User: The target is the large ribosomal subunit protein uL30m from Mytilinidiaceae, possibly just one domain of it: MAYFRITLMRSAIGLPAQRKGVLAALGLRKRMATVYHPVTPDVAGQIMAVKELLDVAEVETALTKAEMKDQRRPERGYVVERRAGAGLE

The starting binder is a nanobody: QVQLQESGGGLVQAGGSLRLSCAASGITIIDSVMAWYRQTPGKQRERIAIIIDERLKFYVDSVKGRFTISRDDAKNTMYLQMNSLIPEDTAVYYCNLFRYSLSGSLSFWGRGTQVTVSS

Co-folded model of the target and the binder:
């Protein structure tokens, strides 16, 4: 089971609303915030849309998801959210 | 207008190698996630590899170390290098192009190419 570990490395201030929308969908609100998402084409596409702002790694577990306390996974234990996945907000 | 065409499939003995290609037309791949899927009869299509760029490649465990996904954006083509093939790799292999958008995502598929690995 694999996850993307995604960290926002640069501020989104001044970016077009479309780009900010992608960051919000990923749950990335503040510079240096980190979220975990399953490795899927949907998440990969979101990463690609804003990849110049991100640091991305593959990890086997989302242990920090449980420790981050900023996110609730609705019913699946290691997927961040269904649409309210503002991880680290 | 968007077409993805796989090639390079065929019959190969166990332990052998194949290189699959997926040529895109009607769309440039540079802004898209590319992936390889495979399907055996009676089973659901399985994603086996995803590529965002040459630094961000992801594989399912069953193919890690044996398969390599790559892309050549100048040639508008994605590849799958398949080494150390085993009979369980026998399947139809599909190319997938995925483009994310907040208003709606687009997904395009190739027709598939058969890979058969004989024991």
């Amino acid at each position: 089971m694999a996850y993307f570990r995604i960290t926002l490395m640069r501020s989104a201030i001044g970016l077009p609303a479309q780009r900010k929308g992608v960051l919000a969908a990923l749950g990335l609100r503040k510079r240096m915030a980190t979220v975990y998402h399953p490795v899927t084409p949907d998440v990969a596409g979101q990463i690609m849309a804003v990849k110049e702002l991100l640091d991305v790694a593959e990890v086997e577990t989302a242990l920090t998801k449980a420790e981050m306390k900023d996110q609730r996974r609705p019913e699946r234990g290691y997927v961040v959210e269904r649409r309210a996945g503002a991880g680290l907000e | 207008q968007v077409q993805l065409q796989e090639s390079g499939g065929g019959l190969v003995q166990a332990g052998g190698s194949l290189r699959l290609s997926c040529a895109a037309s009607g769309i440039t791949i540079i802004d898209s996630v590319m992936a390889w899927y495979r399907q055996t009869p009676g089973k659901q299509r399985e994603r086996i590899a995803i590529i965002i760029d040459e630094r961000l490649k992801f594989y399912v465990d069953s193919v890690k170390g044996r398969f390599t996904i790559s892309r050549d954006d100048a040639k508008n083509t994605m590849y799958l290098q398949m080494n150390s093939l085993i009979p369980e790799d026998t399947a139809v292999y599909y190319c997938n192009l995925f483009r994310y958008s907040l208003s709606g995502s687009l997904s395009f598929w190739g027709r598939g190419t058969q890979v058969t690995v004989s024991s």

Where does it sit?

Expert: It covers the target's helical stretch from Pro41 to Lys51, reaching a second helix at Val22 and strands at Phe4 and Glu58. The structures and binding outcomes here are computed, not measured. Numbering is sequential along each chain, with no antibody scheme. Substitutions are in the binder, and the residues they touch are the target's. The best design so far, the parent, stays until a variant beats it.

User: The first trial changes isoleucine 52 to glycine and tyrosine 100 to phenylalanine. Ile52 in CDR2 rests on Ala44, Ile47 and Met48, and Tyr100 in CDR3 on Val22, Gly45 and Gln46. Is that neutral for binding?

Expert: Yes, predicted to be about neutral. The binder shifts, Gly52 only grazes Met48, and Phe100 adds Ala49. Gains may offset losses, and the hydroxyl seems dispensable here.

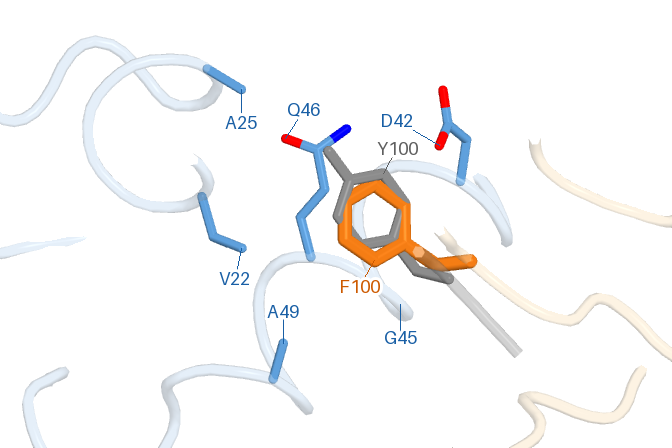
Tyrosine 100 to phenylalanine near target Val22, Gln46 and Ala49, with the old side chain gray, the new orange and the target blue. Each close-up shows one of several predicted models, with close polar atoms joined by dashes; the text follows the consensus of the predictions, so the two can differ.

User: Next come isoleucine 50 to arginine and aspartate 53 to glycine. In CDR2, Ile50 touches Thr40 and Pro41, and Asp53 forms a salt bridge with Lys51. Is the binder weaker?

Expert: Yes, far weaker by prediction, with no reliable pose. A long, charged arginine may fit poorly against Pro41, and glycine cannot keep the salt bridge.

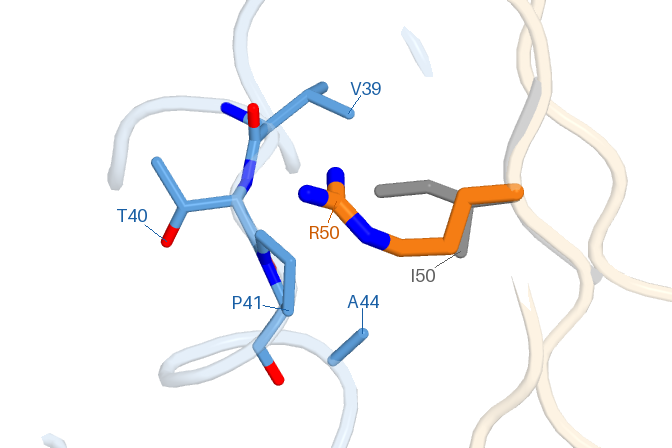
Isoleucine 50 to arginine, overlaid on the parent's pose near target Thr40 and Pro41.

User: Tell me what aspartate 31 to tyrosine and phenylalanine 98 to leucine do to affinity. Asp31 in CDR1 grazes Met48, and Phe98 in CDR3 lies against Pro41 and Asp42.

Expert: They leave predicted affinity about unchanged. Both keep the same contacts, suggesting that leucine's hydrophobic bulk suffices at 98.

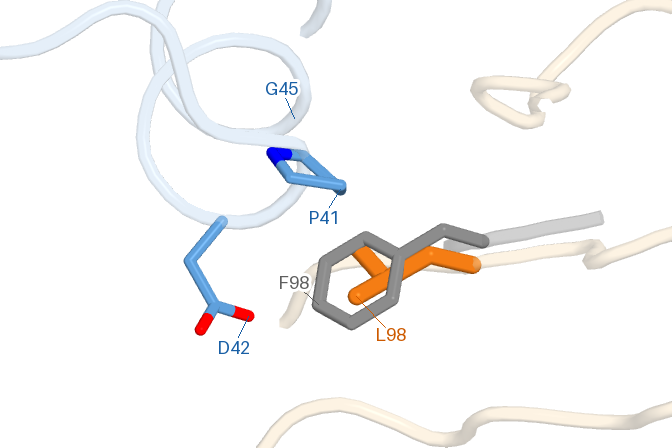
Phenylalanine 98 to leucine beside target Pro41 and Asp42.

User: How do isoleucine 30 to serine, valine 33 to alanine and phenylalanine 98 to leucine stack up against the parent? In CDR1, Ile30 brushes Met48, while Val33 meets Ala44 and Met48.

Expert: Far behind in predicted binding, without a dependable placement. Leu98 was tolerated before, so suspicion falls on the smaller CDR1 side chains.

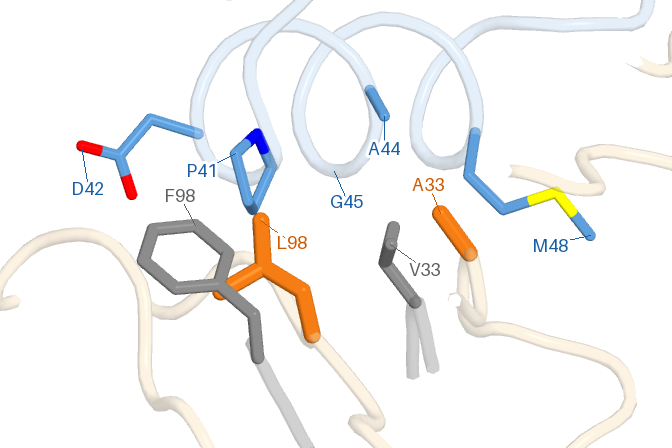
Valine 33 to alanine and phenylalanine 98 to leucine near target Pro41, Ala44 and Met48.

User: Are isoleucine 52 to threonine and phenylalanine 58 to serine neutral? Ile52 lies on the helix, and Phe58 in CDR2 touches Phe4, Val39 and Glu58.

Expert: No, they are predicted to be beneficial, and this becomes the parent. Thr52 keeps Ala44 and Met48, while Ser58 touches Val39 and hydrogen-bonds to the target's Glu58. The binder's Leu56 gains Phe4 and Ile47, and its Lys64 pairs with Glu60. Removing the ring may let CDR2 settle closer.

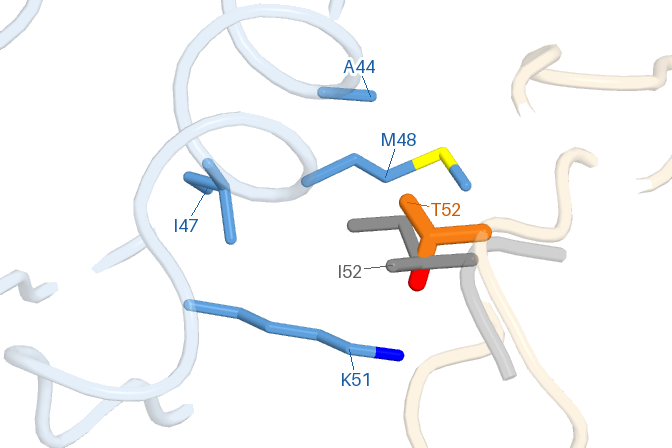
Isoleucine 52 to threonine beside target Ala44, Ile47 and Met48.

User: Do serine 58 to leucine, tyrosine 100 to proline and leucine 102 to methionine weaken binding? Ser58 holds that hydrogen bond, Tyr100 covers Gly45 and Gln46, and Leu102 in CDR3 meets Gln18, Gly21 and Val22.

Expert: Yes, greatly, in the prediction, and no convincing complex forms. Leucine lacks the hydroxyl, and proline may distort CDR3.

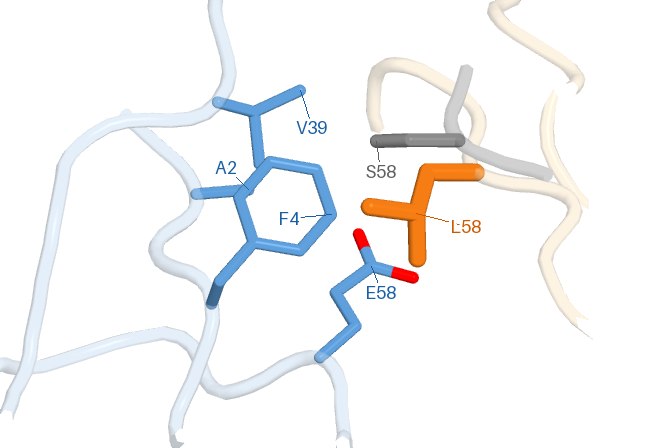
Serine 58 to leucine near target Phe4, Val39 and Glu58.

User: What do isoleucine 50 to valine and tyrosine 59 to glycine do to affinity? Ile50 rests on Pro41, and Tyr59 in CDR2 skims Glu58.

Expert: They lower predicted affinity sharply. The binder shifts, Val50 meets Val39 instead, and Gly59 has no stable contact. Shorter reach at 50 or a looser backbone at 59 could be responsible.

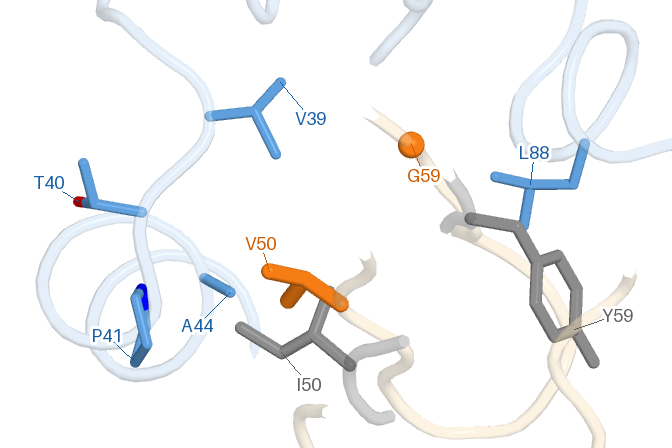
Isoleucine 50 to valine and tyrosine 59 to glycine, with target Val39 and Pro41.

User: How do isoleucine 30 to phenylalanine, leucine 56 to methionine and tyrosine 100 to phenylalanine compare with the parent? Ile30 grazes Met48, Leu56 in CDR2 contacts Phe4, Ile47 and Val56, and Tyr100 covers Gly45 and Gln46.

Expert: Behind it in predicted binding. Phe30 and Met56 keep the old contacts and Phe100 adds Val22 and Ala49, so the contacts don't explain the drop.

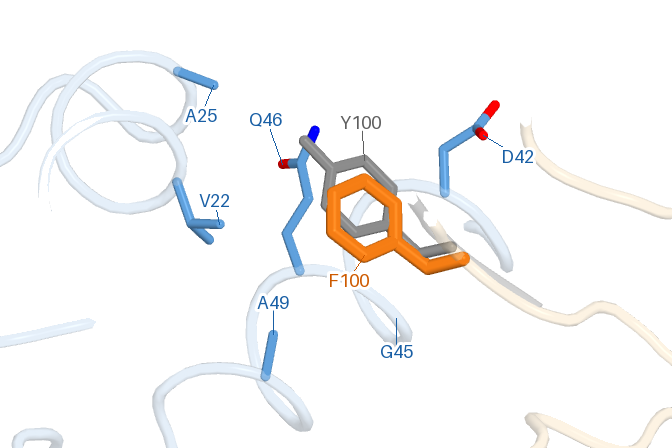
Tyrosine 100 to phenylalanine among target Val22, Gly45, Gln46 and Ala49.

User: Are leucine 56 to proline and serine 58 to glycine neutral? Leu56 fills the patch around Phe4, and Ser58 bonds to Glu58.

Expert: No, the prediction is strongly detrimental. Pro56 loses steady contact, and Gly58 only brushes Val39. CDR2 probably suffers from losing both hydrophobic packing and its hydrogen bond.

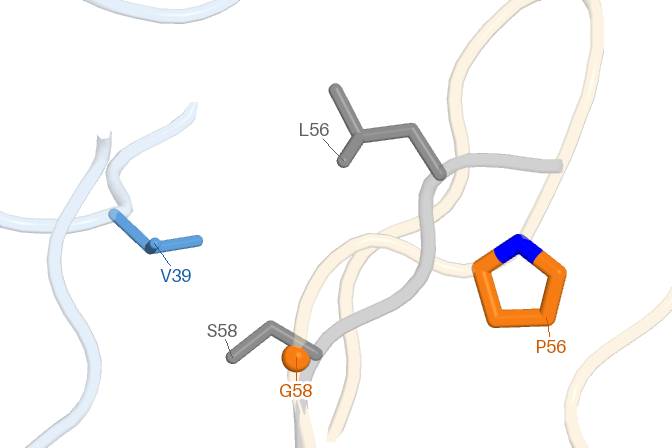
Leucine 56 to proline and serine 58 to glycine near target Val39, with the parent overlaid on the new pose.

User: Do threonine 52 to aspartate, tyrosine 100 to arginine and leucine 102 to phenylalanine make a weaker binder? Thr52 touches Ala44 and Met48, Tyr100 the same helix, and Leu102 the Val22 helix.

Expert: Yes, much weaker as modelled, with no trustworthy pose. Burying charges against these largely uncharged surfaces is probably costly.

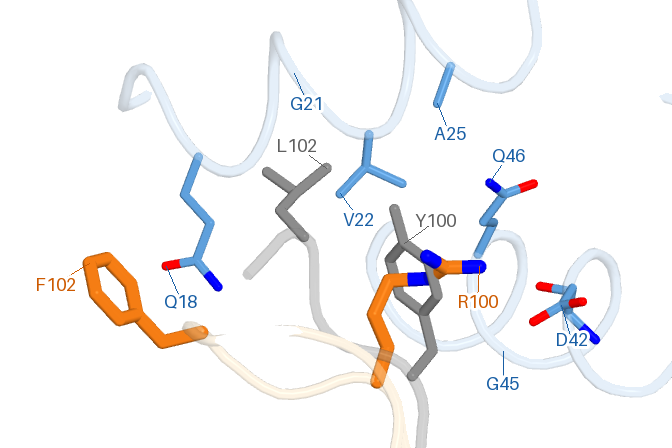
Tyrosine 100 to arginine and leucine 102 to phenylalanine, overlaid on the parent's pose near target Val22 and Gln46.

User: Tell me how serine 32 to methionine, valine 33 to glutamine and isoleucine 50 to tyrosine affect affinity. Ser32 in CDR1 skims Met48, Val33 sits on Ala44, and Ile50 on Pro41.

Expert: Predicted affinity falls steeply, and the placement becomes uncertain. All three grow, which may crowd the helix.

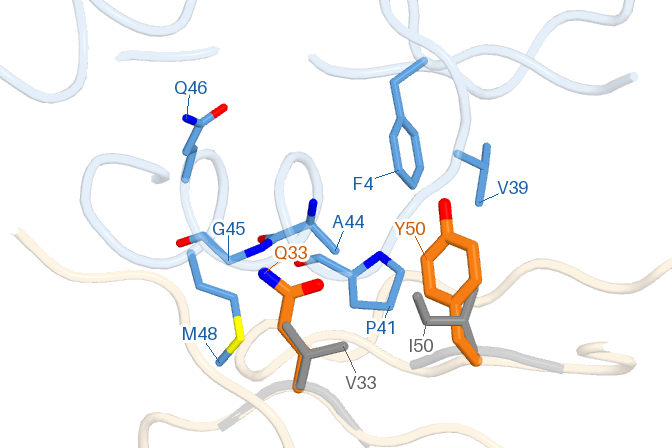
Valine 33 to glutamine and isoleucine 50 to tyrosine, overlaid on the parent's pose near target Pro41 and Ala44.

User: How do threonine 52 to isoleucine, serine 58 to phenylalanine and leucine 102 to proline stack up? The old residues touch Ala44 and Met48, Val39 and Glu58, and the Val22 helix, respectively.

Expert: Behind the parent, by prediction. Ile52 regains Ile47 and Phe58 regains Phe4, but the hydrogen bond goes, as do the earlier gains by the binder's Leu56 and Lys64. Pro102 just grazes Gln18. Undoing the CDR2 substitutions may be enough to explain the loss.

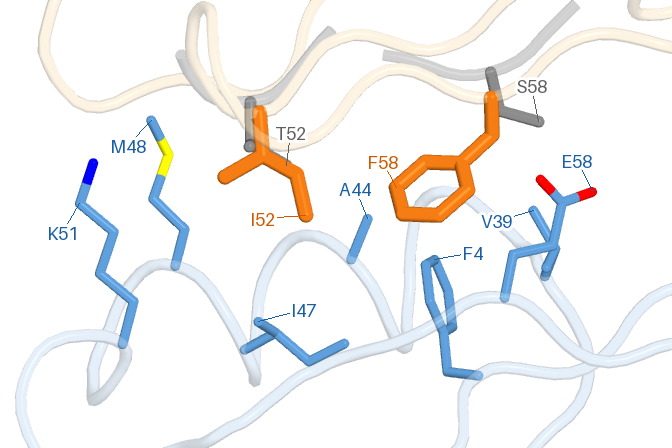
Threonine 52 to isoleucine and serine 58 to phenylalanine near target Phe4, Ile47 and Glu58.

User: Are valine 33 to leucine, tyrosine 100 to asparagine and leucine 102 to isoleucine neutral? Val33 meets Ala44, Tyr100 meets Gly45 and Gln46, and Leu102 the Val22 helix.

Expert: No, they are predicted to be very detrimental, leaving no credible pose. Leucine may be too large at 33, and asparagine offers no ring to cover the helix.

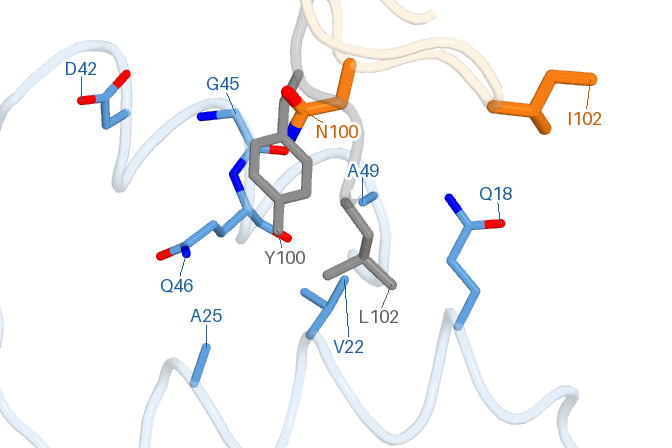
Tyrosine 100 to asparagine and leucine 102 to isoleucine near target Gln18, Val22 and Gln46.

User: Do tyrosine 100 to glutamine and serine 105 to tyrosine weaken it? Tyr100 lies over Gly45 and Gln46, and Ser105 in CDR3 brushes Asp42.

Expert: Yes, predicted binding is far weaker. Gln100 only skims Asp42, Tyr105 makes no lasting contact, and the binder's Leu102 loses Gly21 and Val22. A flat ring probably holds CDR3 in place, since glycine's lack of a side chain lets it lie close.

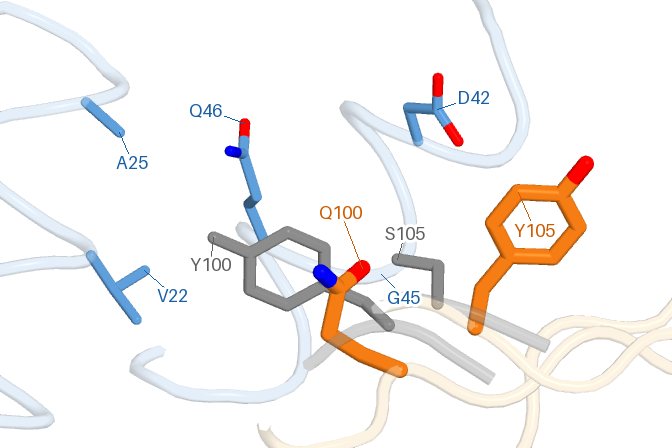
Tyrosine 100 to glutamine and serine 105 to tyrosine, with target Asp42, Gly45 and Gln46.

User: What do valine 33 to glutamate and leucine 56 to tyrosine do to affinity? Val33 touches Ala44, and Leu56 touches Phe4, Ile47 and Val56.

Expert: They greatly lower it in the prediction, which finds no reliable pose. A charge and a bulky ring may both misfit these snug, nonpolar spots.

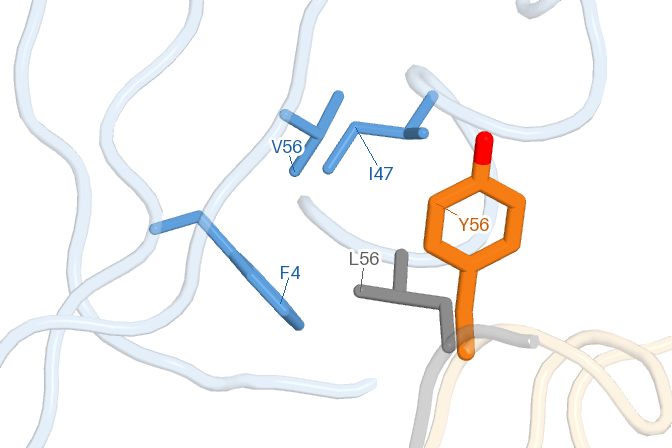
Leucine 56 to tyrosine, overlaid on the parent's pose near target Phe4, Ile47 and Val56.

User: How do threonine 52 to isoleucine, aspartate 53 to tyrosine and leucine 102 to isoleucine compare? Thr52 meets Ala44 and Met48, Asp53 pairs with Lys51, and Leu102 contacts Gln18, Gly21 and Val22.

Expert: Ahead in predicted binding, making this the parent. Ile52 adds Phe4, Tyr53 lies against Lys51, and Ile102 only grazes Gln18. The binder's Leu56 trades Ile47 for Ala57. Extra hydrophobic packing may outweigh the lost salt bridge, though no single substitution can take the credit.

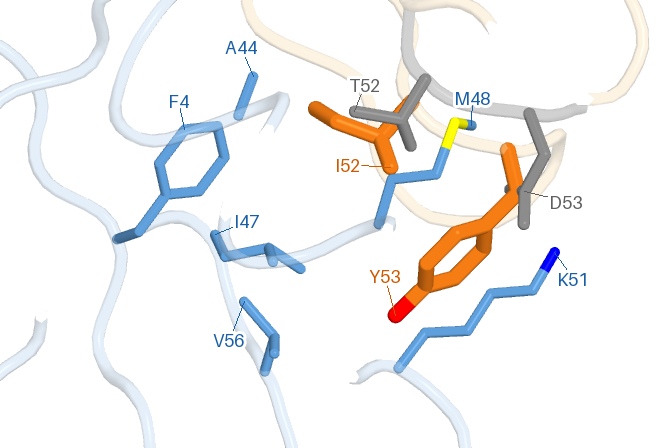
Threonine 52 to isoleucine and aspartate 53 to tyrosine near target Phe4, Met48 and Lys51.

User: Are isoleucine 50 to tyrosine and leucine 56 to methionine neutral? Ile50 now lightly touches Val39, Thr40, Pro41 and Ala44, while Leu56 meets Phe4, Val56 and Ala57.

Expert: No, predicted binding is far worse, and the pose is unresolved. Met56 kept its contacts before, so crowding by Tyr50 seems the likelier cause.

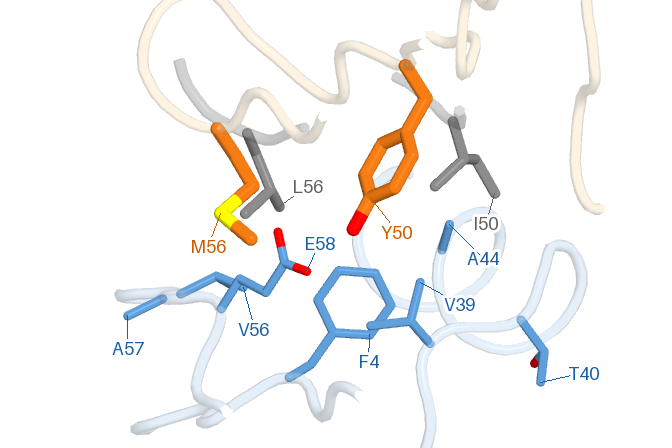
Leucine 56 to methionine and isoleucine 50 to tyrosine, overlaid on the parent's pose near target Phe4, Val39 and Val56.

User: Do serine 58 to threonine and serine 105 to alanine weaken binding? Ser58 touches Val39 and hydrogen-bonds to Glu58, and Ser105 brushes Asp42.

Expert: Yes, by a large predicted margin. Thr58 adds Phe4 but loses the hydrogen bond, perhaps because its methyl group turns the hydroxyl away. Ala105 drops out of contact and could share the blame.

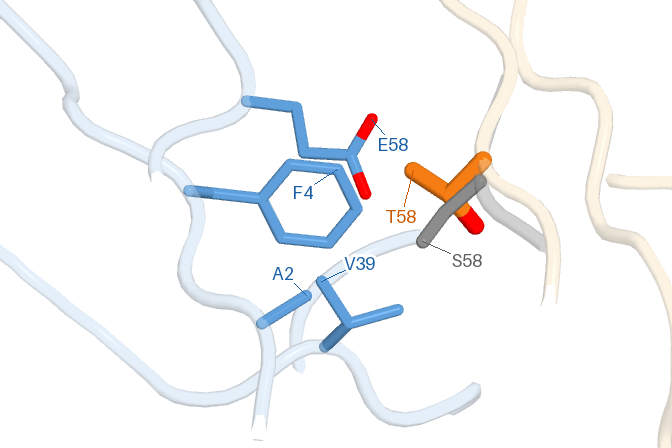
Serine 58 to threonine beside target Phe4, Val39 and Glu58.

User: Which design is best overall?

Expert: The one carrying aspartate 53 to tyrosine, phenylalanine 58 to serine and leucine 102 to isoleucine, predicted to bind far better than the start: QVQLQESGGGLVQAGGSLRLSCAASGITIIDSVMAWYRQTPGKQRERIAIIIYERLKSYVDSVKGRFTISRDDAKNTMYLQMNSLIPEDTAVYYCNLFRYSISGSLSFWGRGTQVTVSS

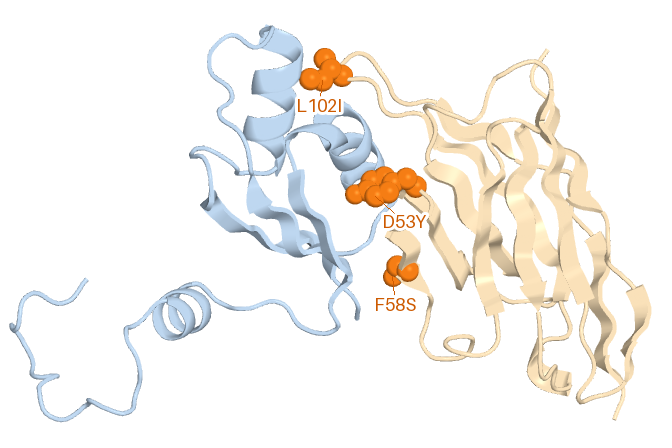
The final complex, with the target pale blue, the binder pale orange and side chains differing from the start as orange spheres.

User: What does this target want from a binder?

Expert: The predictions favor close, mostly hydrophobic coverage of its Pro41 to Lys51 helix and the neighboring strands. On the binder, that means Val33 and Ile50 keeping their compact shapes, Ile52 on Ala44 and Met48, Tyr53 along Lys51, and Leu56 by Phe4 and Val56. CDR3 supplies phenylalanine or leucine at 98 against Pro41, and an aromatic ring at 100 over Gly45.

At the edge, they favor the binder's small Ser58 hydrogen-bonding to Glu58, alongside framework Arg47 bonding to the Val39 backbone and Lys64 pairing with Glu60.

They disfavor resizing 33 or 50, replacing Leu56 or Ser58, losing the ring at 100, and adding charges or prolines to the packed surface. Because substitutions always came in groups, each of these preferences remains an inference.